The starting design is a nanobody modelled against an MmcQ/YjbR family DNA-binding protein from Iodobacter. Every structure and outcome here is a prediction, and none rests on a binding measurement.

Target sequence: MDIEATKNYCRSLAGASEKVFAAPANIHVFYVGDKQFAWFKTSQPEQGRLSIRSAAERFLELTDQEGIKPARYMQRFHWISISDLTSKESGFIRMLIDESYQKAFSNLTKKTQKNIKPVNS

Starting nanobody: EVQLVESGGGLVQPGGSLRLSCTTSTSIFSTYIMGWYRQAPGKQRELVASIDPDGMTHYADSMKGRFTISRDNARNTVFLEMNNLTTEDTAVYYCNAEPFGGTSDDGNYWGQGTQVTVSS

Predicted starting complex, target first:
Amino acid sequence: MDIEATKNYCRSLAGASEKVFAAPANIHVFYVGDKQFAWFKTSQPEQGRLSIRSAAERFLELTDQEGIKPARYMQRFHWISISDLTSKESGFIRMLIDESYQKAFSNLTKKTQKNIKPVNS
Amino acid sequence: EVQLVESGGGLVQPGGSLRLSCTTSTSIFSTYIMGWYRQAPGKQRELVASIDPDGMTHYADSMKGRFTISRDNARNTVFLEMNNLTTEDTAVYYCNAEPFGGTSDDGNYWGQGTQVTVSS
């Protein structure tokens, strides 16, 4: 999936916001409420590398795939890094982002959840 | 420049408690995994606990139930509350900042360390 298309997908999710942090962090972060669900490396090497949350039960399966690794320093929190987005099928990448978003969303307060996704009909 | 400023170490009796503090810049605190490592004389440095910017925590297995990591976002401060201390907890305790999903170019930052001594 194209990196800018991937960022646009993150941006399209309900209640999504973003912030760019300069050096030393050098990351572009996407949030739902106050919880992070995706970030992109803004510096070389590996500019555009995506890191996202993973469910504990999916972590070993996902990190066993080519181009998917435990996020450096974040393996104990079950974050994964995807170094070559362009080699991955777009539906697969959107599915992983959706899972990360839902995990972050589930960690929000019930009030914040309702503000972002009002219960309807 | 990145600075990690530790405090709260000292001498305590077995069964006692201590609270360590570590303060850093807003940018590091907002984007790095904050944590505590310790090193006893002649041993390798080992993870004690870590906390991410969202408040998710991780503890080394040996620290379960006795130590608590927490964060105060208003003061850019991470705490380690250590309870029921034993002589085996005697070590230099280091504050650490790890880049969120970093690469080979993203380094860890370390405090100077604070001594914790558990002795009668």

Numbering runs sequentially along each chain, not by an antibody scheme. All three binder loops meet the target. CDR1 lies against the target's F21, P24, A25 and I27, and reaches Y73, M74 and F77. CDR2 contacts K35, Q36, R53, R76 and F77. CDR3 rests a side chain on the patch around W39 and M74, while its backbone hydrogen-bonds to R49 and R72. Mutations are always in the binder, and each mutant is compared with the current lead, initially this design.

## Mutant 1: F100Y

F100, in CDR3, packs against the target's Q36, W39, M74 and W79. Adding a hydroxyl leaves the score essentially unchanged, and the lead stays. Tyrosine keeps only W39 and M74, while binder D52 picks up target F77, perhaps compensating.

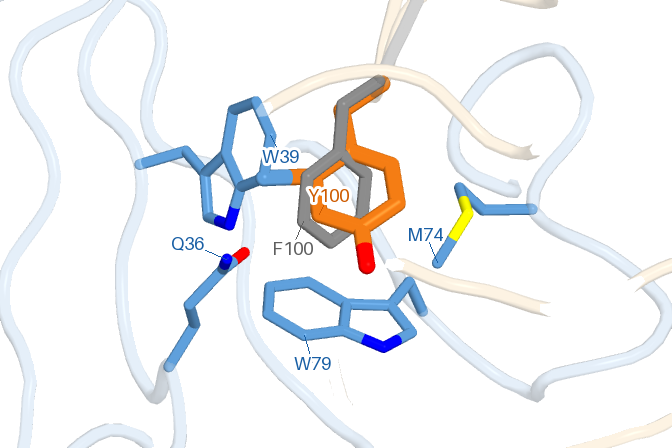
F100Y beside target Q36, W39, M74 and W79, with the old side chain gray, the new one orange and target residues blue. Each close-up shows one of several predicted models, with close polar atoms joined by dashes; a bond that most other predictions lack is treated as absent in the text.

## Mutant 2: D105S

D105, in CDR3, only grazes the target's Q44, P45 and R72. The serine mutant is superior by the score and becomes the current lead. S105 has no steady partner, but binder T103 now meets target P45. Removing a charge that forms no salt bridge may let the loop settle closer.

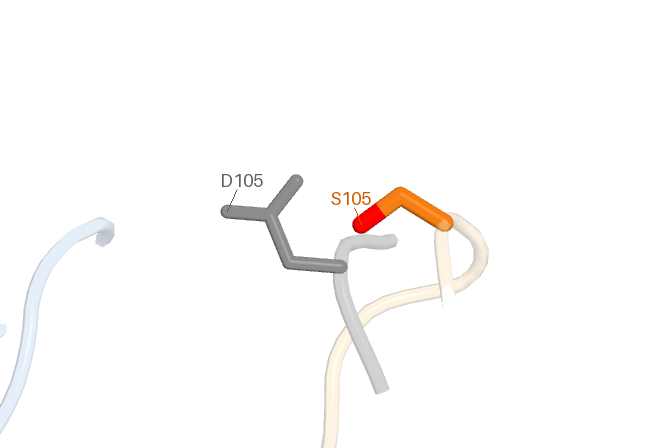
D105S, with the old binder overlaid on the new pose and no target residue near enough to draw.

## Mutant 3: I33F+H58D

I33, in CDR1, contacts the target's Y73, M74 and F77, and H58, in CDR2, lies against R76 and F77. By the score, the pair is far inferior and is dropped. No reliable binding arrangement emerges. Phenylalanine may crowd the site, or aspartate may be a poor neighbor for F77, but the effects cannot be separated.

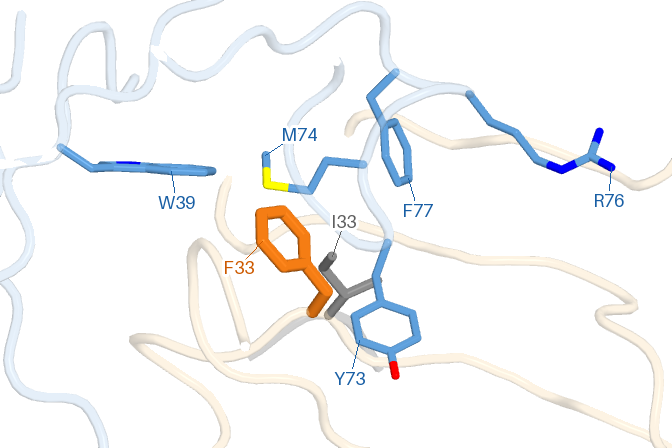
I33F with target W39, Y73, M74, R76 and F77.

## Mutant 4: F100Y

In the current lead, which carries S105, F100 touches the target's W39, M74 and W79. This time tyrosine is inferior by the score and is not kept. It hydrogen-bonds to Q36 and W39 but leaves W79, and binder T103 loses target P45. The new bonds apparently fail to repay the lost packing, and the cost seems to depend on the rest of the loop.

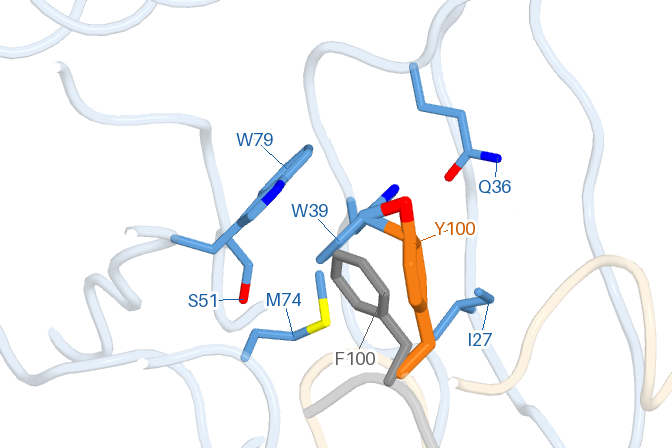
F100Y amid target I27, Q36, W39, M74 and W79.

## Mutant 5: T57K

T57, in CDR2, just brushes the target's F77. Lysine makes no real difference to the score, so the lead stands. Its contact is equally faint, suggesting a side chain that faces mostly solvent.

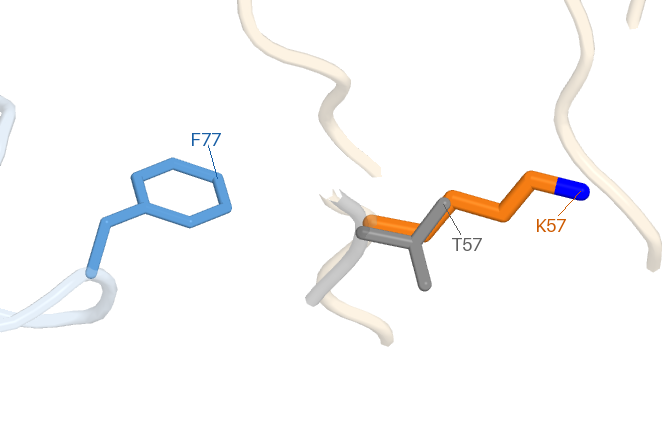
T57K near target F77.

## Mutant 6: S30N

S30, in CDR1, has only marginal contact with the target's F21 in this lead. The mutant scores about level and is set aside. Asparagine also skims F21, so exchanging these small polar residues probably alters little.

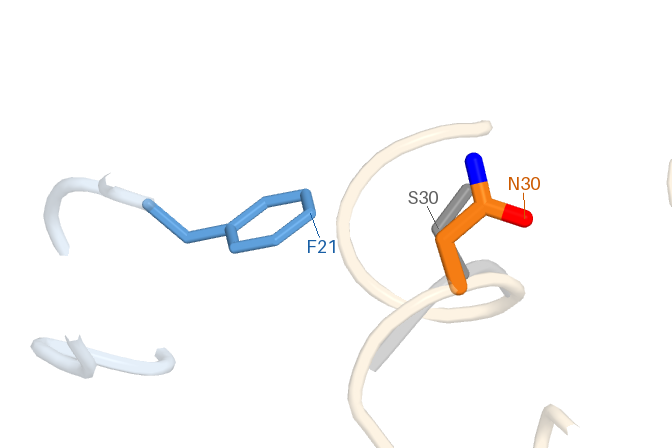
S30N near target F21.

## Mutant 7: M56W+F100I

M56, in CDR2, rests on the target's F77, while F100 contacts W39, M74 and W79. Together the mutations are superior by the score, and both enter the current lead.

W56 spans R53, F77, K103 and N107, reaching a target helix. Its broad ring plausibly suits both an aromatic neighbor and the long stems of arginine and lysine. I100 keeps W39 and M74 and trades W79 for I27. The salt bridge to target R53 passes from binder D54 to D52, and binder Y32 loses target A25. Neither mutation can be credited alone.

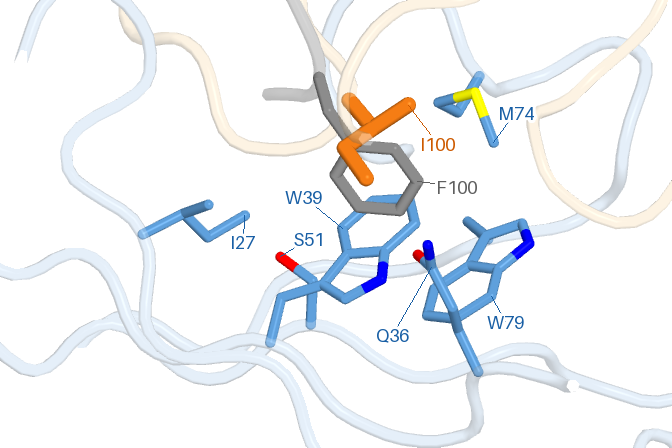
F100I among target I27, Q36, W39, M74 and W79.

## Mutant 8: D106S

D106, in CDR3, now forms a salt bridge with the target's K41. With serine the score holds about steady, and the lead is retained. The bridge disappears, as does binder T103's contact with target E46. An exposed ion pair may be worth little because water competes for both charges.

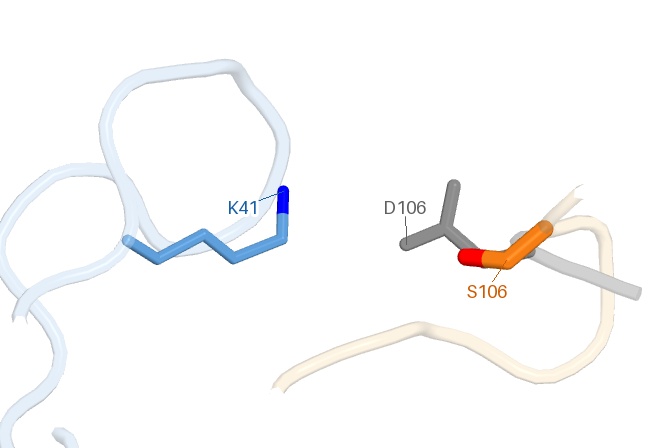
D106S beside target K41.

## Mutant 9: T103V

T103, in CDR3, lies against the target's K41, P45 and E46, and its backbone hydrogen-bonds to R72. Valine proves inferior by the score and is discarded. It keeps K41 and P45 but loses E46 and the R72 bond, though CDR1 gains some packing. Since the two side chains have similar shapes, the hydroxyl probably helps position the loop in these polar surroundings.

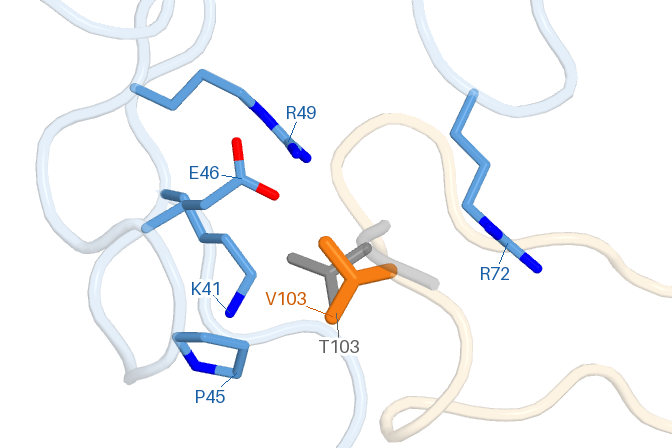
T103V with target K41, P45, E46, R49 and R72.

## Mutant 10: D52N

D52, in CDR2, pairs with the target's R53 and touches F77. The score rates the neutral amide inferior, so aspartate stays. N52 keeps F77, but the salt bridge reverts to binder D54, and framework L47 loses target R76. R53 seems better served by a charge at position 52.

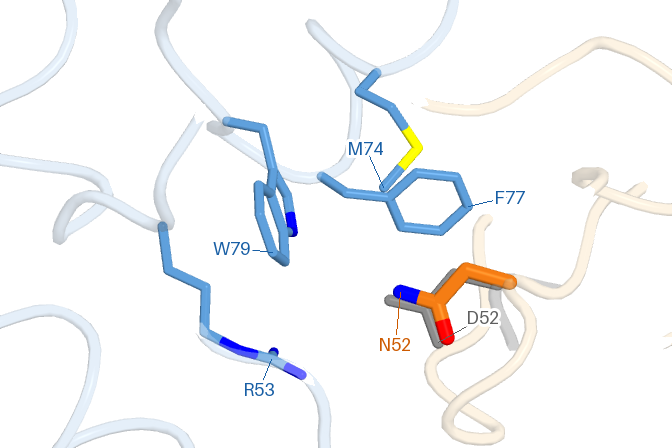
D52N with target R53, M74, F77 and W79.

## Mutant 11: I100Y

I100 sits against the target's I27, W39 and M74. Tyrosine here is far inferior by the score and is rejected. It swaps I27 for W79, while binder T103 loses target P45 and E46, and binder D106 loses its bridge to K41. The bulky, polar-tipped ring likely displaces the loop. Tyrosine has helped in none of the backgrounds tried, though its cost varies.

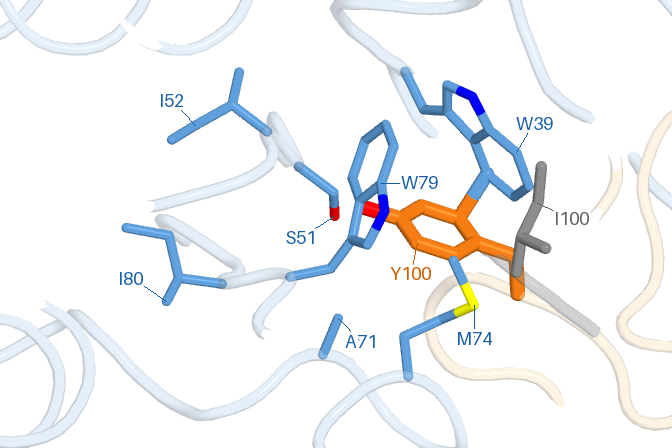
I100Y surrounded by target W39, S51, I52, A71, M74, W79 and I80.

## Mutant 12: T57S

T57 still has only a glancing contact with the target's F77. The score hardly moves with serine, and the lead is unchanged. S57 remains peripheral, and new contacts from binder Y32 to target A25 and binder P53 to target Q36 bring no evident benefit. As lysine also suggested, this position seems permissive.

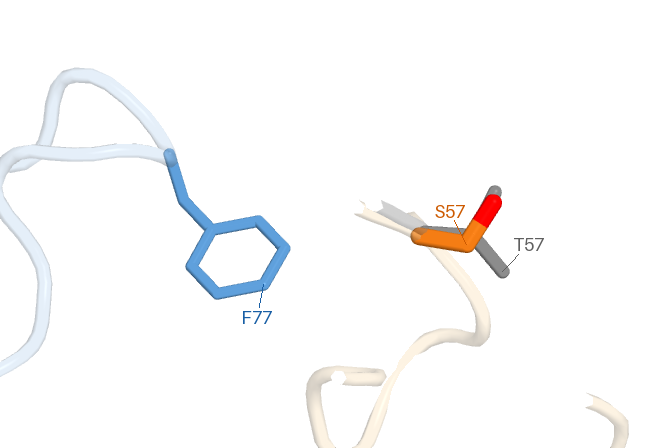
T57S near target F77.

## Mutant 13: G102R

G102, in CDR3, hydrogen-bonds through its backbone to the target's R49. The arginine mutant, inferior by the score, goes no further. R102 lies on target Y73, but the R49 bond is gone and binder P99 loses Y73. Glycine may allow a backbone shape that arginine resists, and nearby K41 and R49 may repel the added positive charge.

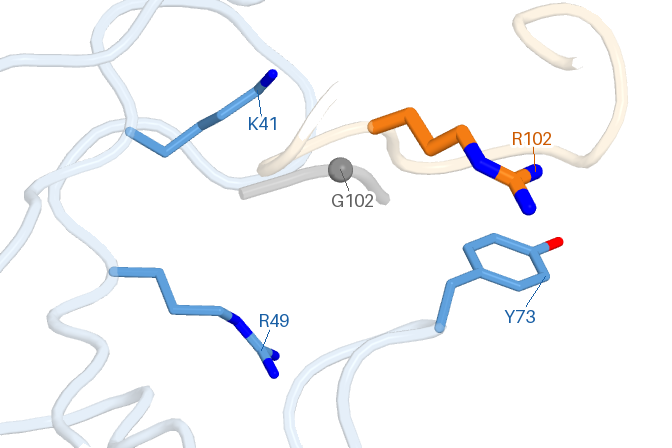
G102R with target K41, R49 and Y73.

## Mutant 14: N108F

N108, in CDR3, makes only light contact with the target's Y73 in this lead. By the score phenylalanine is inferior, and asparagine remains. The ring does pack on Y73, but binder E98 loses that contact and binder L47 loses target R76. Even with binder Y32 gaining target P24, the new packing appears to displace more than it adds.

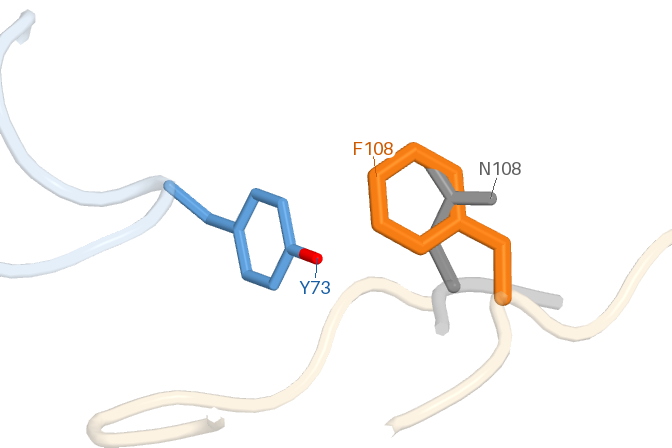
N108F beside target Y73.

## Mutant 15: I33V

I33 now contacts the target's M74 and F77. Trimming it by one carbon gives a mutant that is superior by the score, and this becomes the current lead. V33 keeps both partners, while binder I100 loses target I27. The contacts do not explain the gain, though a smaller side chain may fit more comfortably.

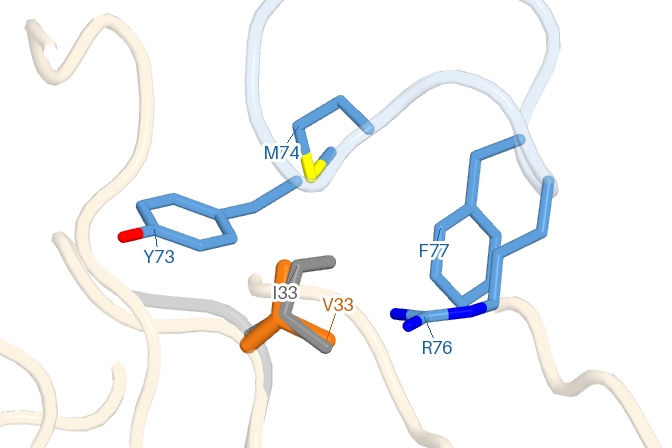
I33V with target Y73, M74, R76 and F77.

## Mutant 16: T103S

T103 again touches the target's K41, P45 and E46 and bonds to R72. Serine is on a par by the score, so threonine stays. S103 keeps only P45 and the backbone bond to R72. Set beside the valine result, this suggests that the hydroxyl matters more than the methyl group.

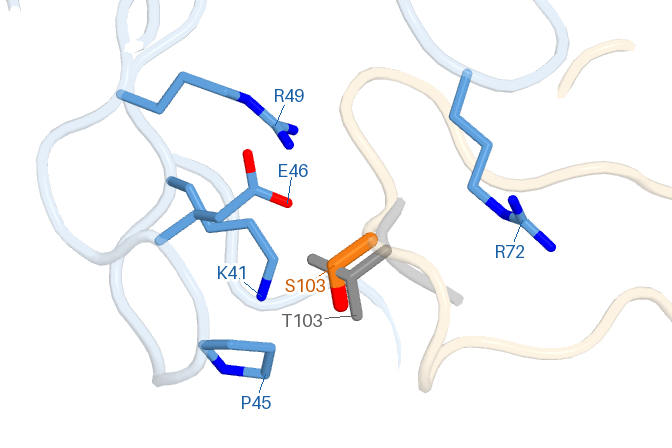
T103S with target K41, P45, E46, R49 and R72.

## Mutant 17: D54Q

D54, in CDR2, packs against the target's K35 and Q36, with hydrogen bonds from its own backbone to K35 and to the backbone of Q36. Glutamine comes out inferior by the score and is not adopted. All these contacts persist and CDR1 gains others, so the contacts leave the decline unexplained. Losing negative charge near K35 and R53 is one possibility.

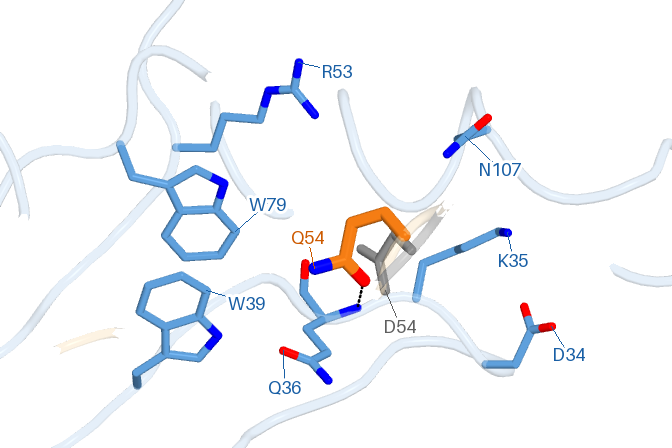
D54Q with target D34, K35, Q36, W39 and R53.

## Mutant 18: S30N+E98S

S30 now packs on the target's F21 and bonds through its backbone to Q36. E98, in CDR3, touches Y73 and forms a salt bridge with R76. The score marks the combination as inferior, and the lead stands. N30 keeps Q36 but loses F21. S98 keeps Y73 but loses the bridge, and binder S50's hydrogen bond to R76 also goes. Because S30N was neutral earlier, E98S is the likelier cause, but it is never tested alone.

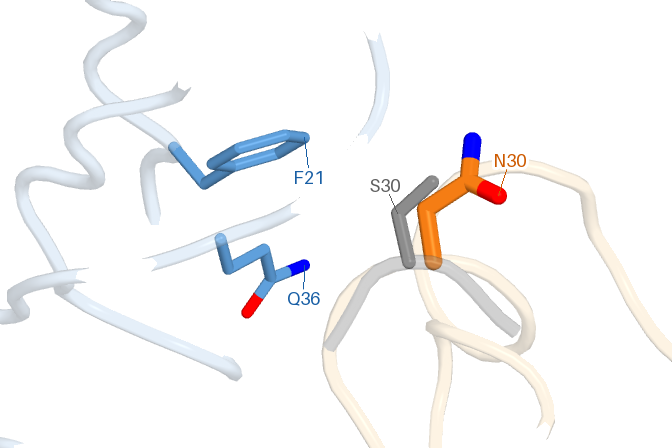
S30N beside target F21 and Q36.

## The final design

The best design carries I33V+M56W+F100I+D105S. It is far superior to the start by the score, and its interface is predicted with confidence.

Final nanobody: EVQLVESGGGLVQPGGSLRLSCTTSTSIFSTYVMGWYRQAPGKQRELVASIDPDGWTHYADSMKGRFTISRDNARNTVFLEMNNLTTEDTAVYYCNAEPIGGTSSDGNYWGQGTQVTVSS

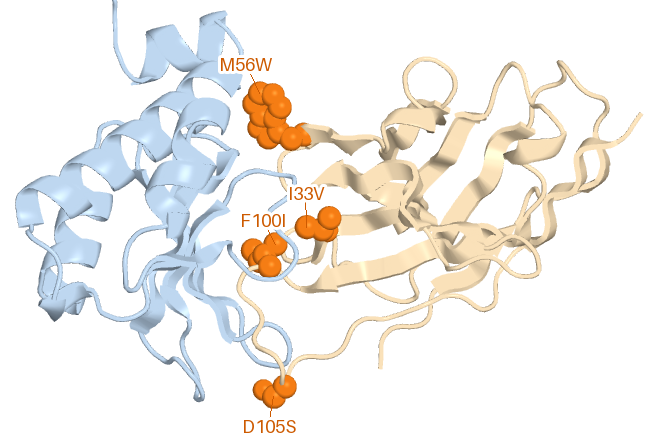
The final complex, target pale blue and binder pale orange, with side chains that differ from the start as orange spheres.

## What the target wants

The predictions favor compact hydrophobic side chains around the target's M74: valine at binder position 33, against M74 and F77, and isoleucine at 100, against W39 and M74. A broad tryptophan at 56 covers R53, F77, K103 and N107, although its benefit is seen only together with I100.

Around this core, they favor acidic binder residues facing basic target ones: D52 at R53, D54 beside K35 and, less certainly, E98 at R76. CDR3 does best with glycine at 102 for the backbone bond to R49, a small hydroxyl-bearing residue at 103 near R72, and serine rather than aspartate at 105. Positions 57 and 106 tolerate the substitutions tried, as does 30 when changed alone.

The changes to avoid, as modelled, are tyrosine at 100, arginine at 102, valine at 103, phenylalanine at 108, neutral amides at 52 or 54, and the pairs I33F+H58D and S30N+E98S.